A nanobody against a FadR/GntR family regulator

The surface this nanobody covers is made of two helical stretches and the loops around them, with hydrophobic side chains set among polar and charged ones. It belongs to a FadR/GntR family transcriptional regulator from Burkholderiales, and our sequence may be just one domain of that protein.

Here is the target: MAFPRLHTPPTLTDTVAKQLLAEIDAGRVLPGEKLPTETRLAEQFGVSRTVIREAVSRLRQDGIVEARQGSGVFVTGQGGERALRIDAAELS

And here is the starting nanobody: QVQLQESGGGLVQAGGSLRLSCAASGSDISGYGAGWYRQAPGKQREFVAISLAGDTFYAGSVKGRFTISRDNAKNTVYLQMNSLEPEDTAVYYCNVMNILGPYWGQGTQVTVSA

All the structures and binding outcomes we discuss are computational predictions, not experimental measurements. Residues are numbered straight along each chain, without an antibody numbering scheme. Every step mutates the nanobody and compares it with the parent sequence, meaning the best design up to that point.

Step 1. We begin with G31R in CDR1 and D55G in CDR2. The backbone of Gly31 hydrogen-bonds to the target's Gln19. Asp55 lies against the target's Pro10 and Thr15, with a hydrogen bond to Thr15 and a salt bridge to Lys18. The pair ranks worse. The model cannot place this variant reliably, and either the added bulk or the missing acid could be responsible.

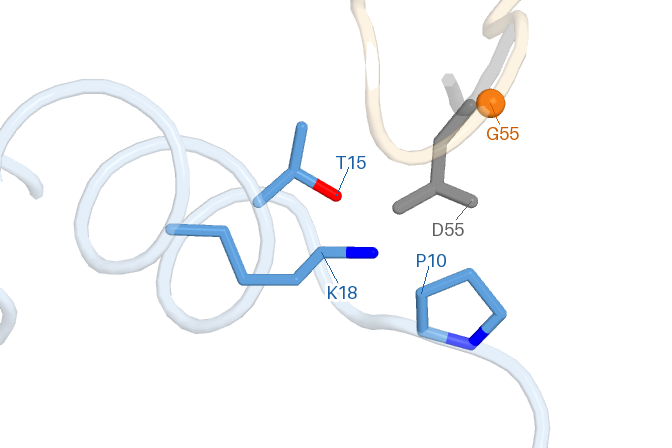
D55G laid onto the parent's pose near target Pro10, Thr15 and Lys18, with the old side chain gray, the new one orange and target residues blue. The close-ups each come from a single predicted structure, whose polar contacts are dashed; a bond that most other predictions lack is treated as absent in the text.

Step 2. Next come L100E and G101T in CDR3. Leu100 only grazes the target's Arg28 and Gln44, and Gly101 just reaches Gln44. Predicted binding is weaker, with no dependable docking to inspect. Such light contacts explain little, though the two mutations may disturb the shape of the loop.

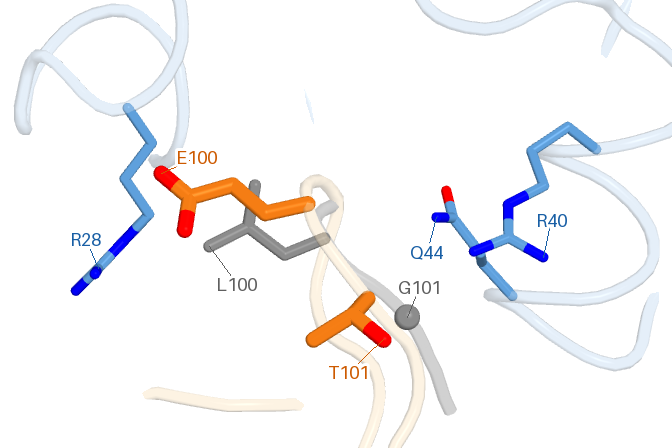
L100E and G101T beside target Arg28, Arg40 and Gln44.

Step 3. Now we combine G33S in CDR1 with I99W in CDR3. Gly33 hardly meets the target's Gln19. Ile99 nestles among the target's Glu23, Arg28, Val29, Pro36 and Leu41, while its backbone hydrogen-bonds to Glu23 and Gln44. This variant is inferior by the score, and its placement is uncertain. Tryptophan may be too large for that pocket, but this step cannot separate its effect from the serine's.

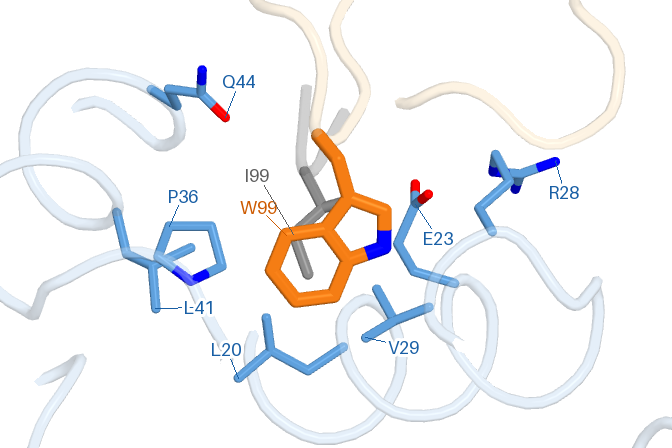
I99W among target Leu20, Glu23, Arg28, Val29, Pro36, Leu41 and Gln44.

Step 4. L52I changes a CDR2 leucine that rests on the target's Thr15, Val16, Gln19 and Phe45. It ranks worse, and no trustworthy complex emerges. Isoleucine is just as large and hydrophobic, but it branches closer to the backbone, so the likely issue is shape.

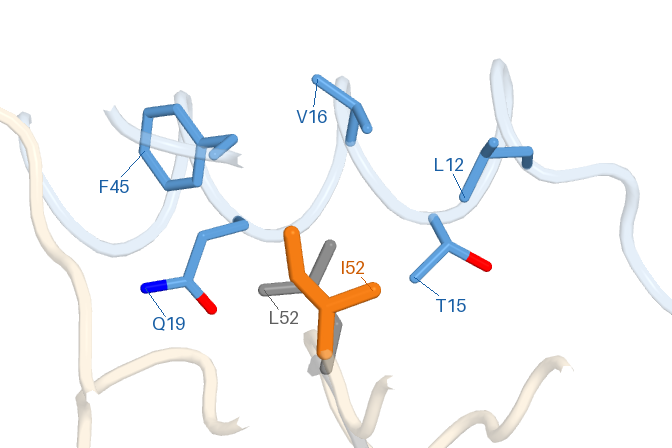
L52I with target Leu12, Thr15, Val16, Gln19 and Phe45.

Step 5. D55E lengthens by one carbon the acid that contacts the target's Pro10, Thr15 and Lys18. The ranking is about level, so the parent sequence stays. Glu55 still leans on Pro10 and Thr15, but the hydrogen bond and salt bridge are gone. Those particular bonds therefore seem dispensable, at least while the packing and the negative charge remain.

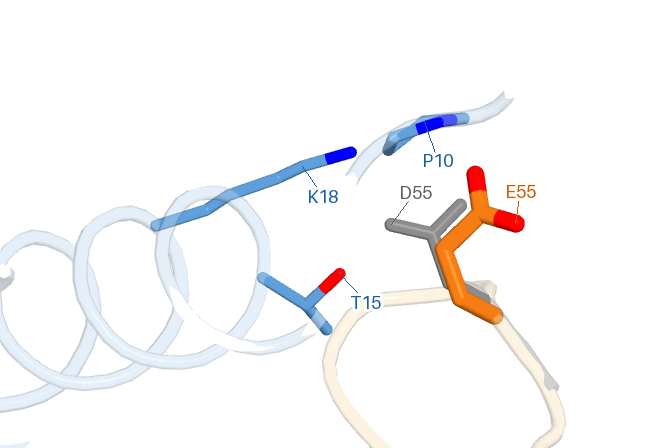
D55E next to target Pro10, Thr15 and Lys18.

Step 6. Here we pair F57R in CDR2 with M97P in CDR3. Phe57 covers the target's Thr11, Leu12 and Thr15, and Met97 touches the target's Phe45. By the score, the result is inferior. The model settles on no clear binding mode. Arginine brings a charge to a partly hydrophobic patch, and proline restricts the backbone at the base of CDR3, so either could be costly.

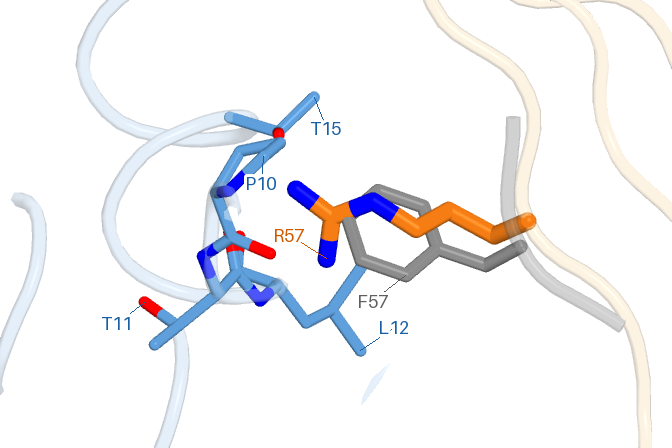
F57R laid onto the parent's pose, with target Pro10, Thr11, Leu12 and Thr15.

Step 7. L100G removes the side chain that brushes the target's Arg28 and Gln44. Predicted binding weakens, and the docking becomes unreliable. The contacts alone do not account for this. Perhaps leucine helps CDR3 hold its shape, which would also fit step 2.

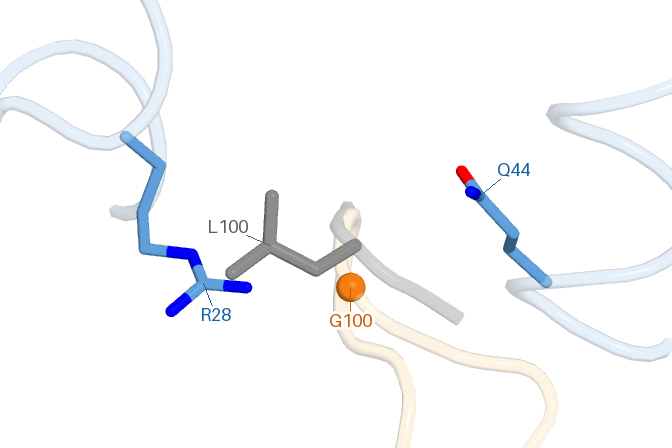
L100G near target Arg28 and Gln44.

Step 8. We now take D55G alone, removing the side chain that meets the target's Pro10, Thr15 and Lys18. It ranks worse, again without a convincing complex, so this mutation could by itself account for step 1. Since glutamate is tolerated, glycine probably suffers from losing the packing or the charge, or from loosening CDR2.

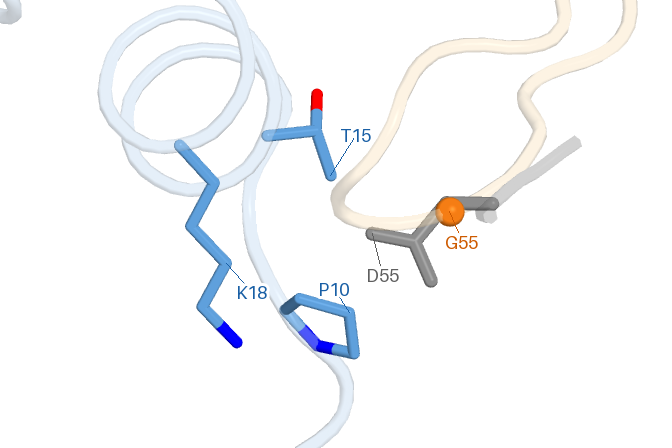
D55G with target Pro10, Thr15 and Lys18.

Step 9. L52T and M97N put polar residues at two hydrophobic positions. Leu52 contacts the target's Thr15, Val16, Gln19 and Phe45, and Met97 shares that same Phe45. The double mutant is inferior by the score, and the model is unsure where it sits. Less nonpolar cover for Phe45 is a plausible cause, although we cannot divide the cost between the mutations.

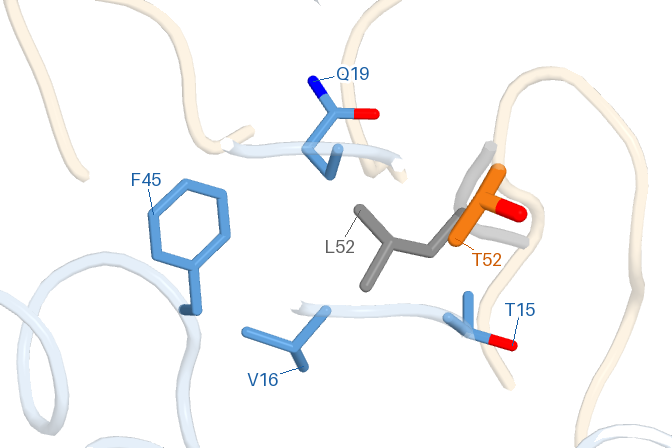
L52T laid onto the parent's pose, facing target Thr15, Val16, Gln19 and Phe45.

Step 10. M97F puts an aromatic ring in place of the methionine that touches the target's Phe45. Predicted binding is far stronger, and this becomes the parent sequence. Phe97 keeps the Phe45 contact and also reaches the target's Gln44. A broad, rigid ring probably fits this end of the helix better than a flexible chain does.

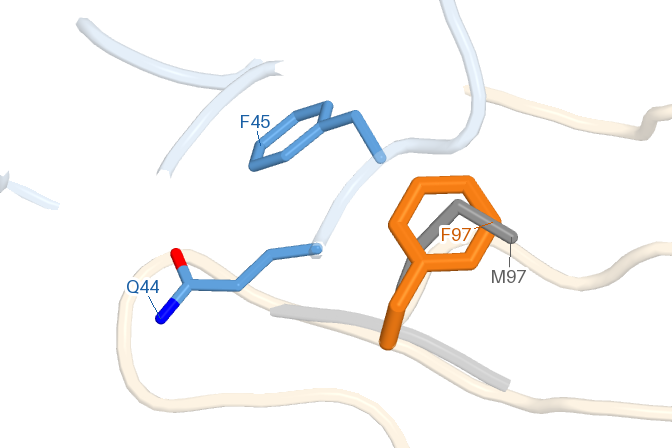
M97F against target Gln44 and Phe45.

Step 11. With Phe97 carried forward, F57M replaces the ring lying over the target's Thr11, Leu12 and Thr15. This ranks far worse. Met57 retains Thr11 and Leu12 but loses Thr15. Nearby, the nanobody's Asp55 stops packing on Thr15, and its Leu52 loses the target's Phe45. The ring may help seat CDR2 as a whole.

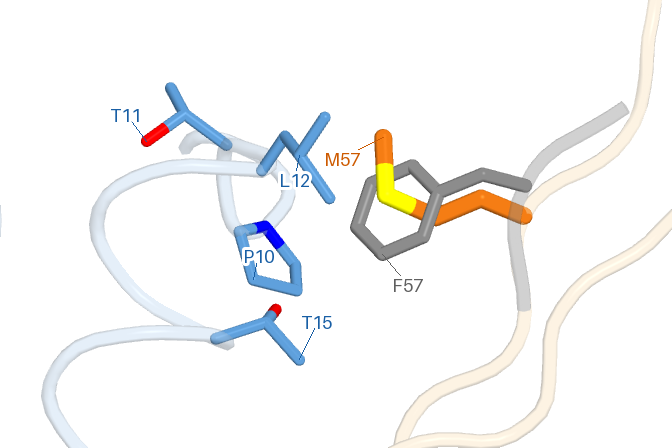
F57M beside target Pro10, Thr11, Leu12 and Thr15.

Step 12. G33S returns on its own, at the glycine that skims the target's Gln19. Predicted binding is much weaker, and there is no reliable placement. So faint a contact does not explain the loss. There may be no room for a side chain here, or the backbone may need a conformation that favors glycine.

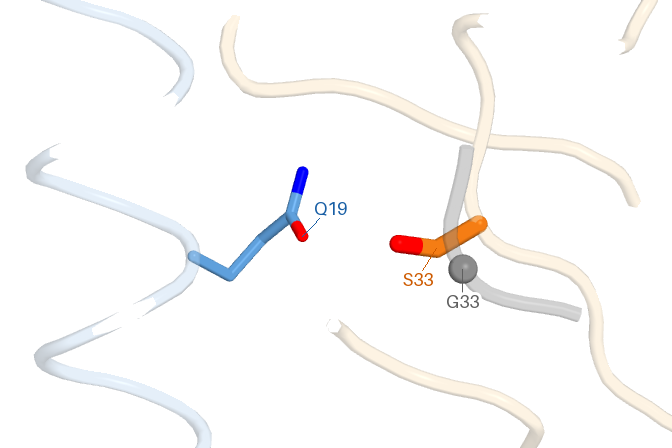
G33S near target Gln19.

Step 13. Next we try F57W with I99L. Phe57 rests on the target's Thr11, Leu12 and Thr15. In this parent sequence, Ile99 sits among the target's Leu20, Glu23, Arg28, Val29 and Pro36, with backbone bonds to Glu23 and Gln44. The variant is markedly inferior by the score and cannot be docked with confidence. Both mutations keep the hydrophobic character, which suggests that size or shape matters at one or both sites.

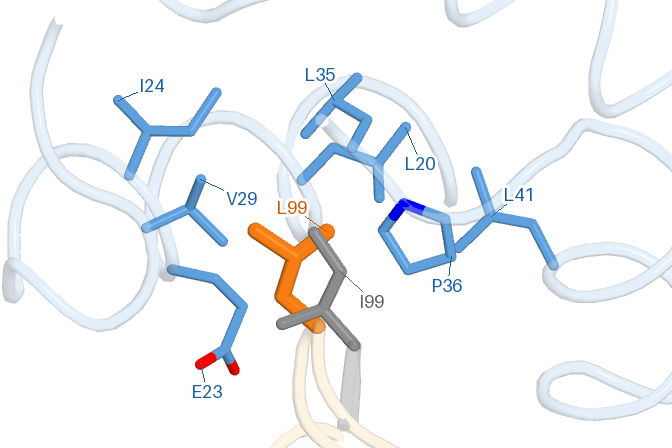
I99L among target Leu20, Glu23, Ile24, Val29, Leu35, Pro36 and Leu41.

Step 14. F57I comes together with P102V in CDR3. Phe57 spans the target's Thr11, Leu12 and Thr15, while Pro102 lies against the target's Gln44. The pair ranks better, and both mutations enter the parent sequence. Ile57 touches only Leu12, and the nanobody's Asp55 loses the target's Pro10. Val102 keeps the Gln44 contact, and the backbone of the nanobody's Asn98 gains a hydrogen bond to Gln44. The contacts point toward CDR3, but this step alone cannot assign the credit.

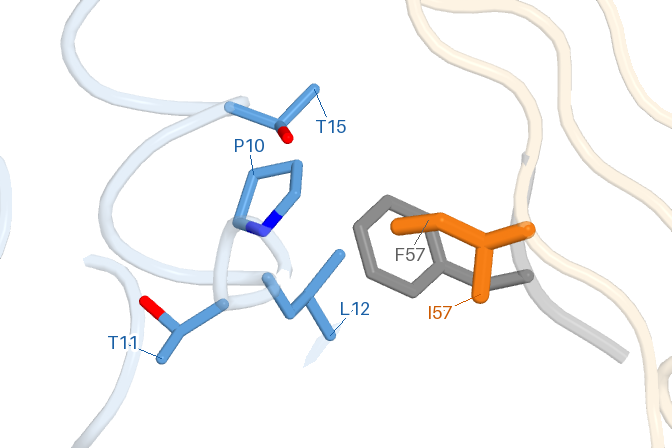
F57I with target Pro10, Thr11, Leu12 and Thr15.

Step 15. V102P restores proline where valine meets the target's Gln44, leaving Ile57 in place. Predicted binding is far weaker, so we keep valine. Proline still touches Gln44, but the hydrogen bond from Asn98 disappears. That isolates a benefit of Val102, which probably frees the CDR3 backbone to make this bond.

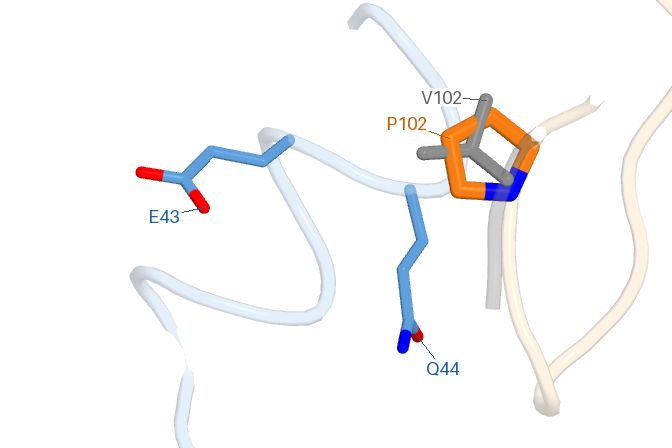
V102P beside target Glu43 and Gln44.

Step 16. I57F restores phenylalanine where isoleucine reaches only the target's Leu12, with Val102 retained. It is superior by the score and becomes the parent sequence. The ring again covers Thr11, Leu12 and Thr15, and the nanobody's Asp55 regains the target's Pro10. Its flat face seems to suit this patch, and the gain in step 14 evidently comes from valine, despite the isoleucine.

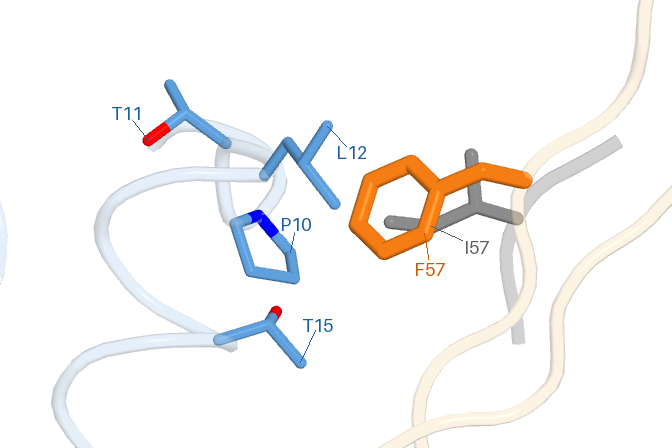
I57F over target Pro10, Thr11, Leu12 and Thr15.

The best design overall is the one from step 16, which differs from the start by M97F and P102V. It ranks far better than the starting nanobody, and the model is confident of its interface.

Its sequence is: QVQLQESGGGLVQAGGSLRLSCAASGSDISGYGAGWYRQAPGKQREFVAISLAGDTFYAGSVKGRFTISRDNAKNTVYLQMNSLEPEDTAVYYCNVFNILGVYWGQGTQVTVSA

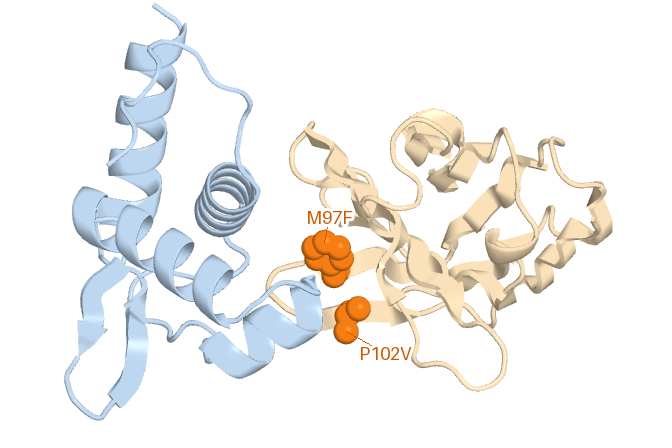
The whole final complex, with the target pale blue, the nanobody pale orange and the side chains that differ from the start as orange spheres.

So what does this target want from a binder? Along the target's helix from Leu12 to Gln19, the predictions favor a closely fitted CDR2. That means leucine at 52, reaching the target's Thr15, Val16, Gln19 and Phe45, and phenylalanine at 57, covering Thr11, Leu12 and Thr15. Position 55 takes either acidic side chain, with or without the salt bridge to Lys18. The nanobody's Gly31 and Ala53 add backbone hydrogen bonds to the target's Gln19 and Lys18, respectively.

Around the target's Gln44 and Phe45, the predictions favor phenylalanine at 97 and valine at 102, with the backbones of the nanobody's Asn98 and Ile99 bonding to Gln44. Ile99 also fills the pocket lined by the target's Leu20, Glu23, Arg28, Val29 and Pro36, though its replacements are tested only alongside other mutations.

The predictions disfavor isoleucine at 52, methionine or isoleucine at 57, glycine at 55 or 100, serine at 33 and proline at 102. In these models, a hydrophobic side chain needs a shape that fits its site, and even a residue that scarcely meets the target can be worth keeping.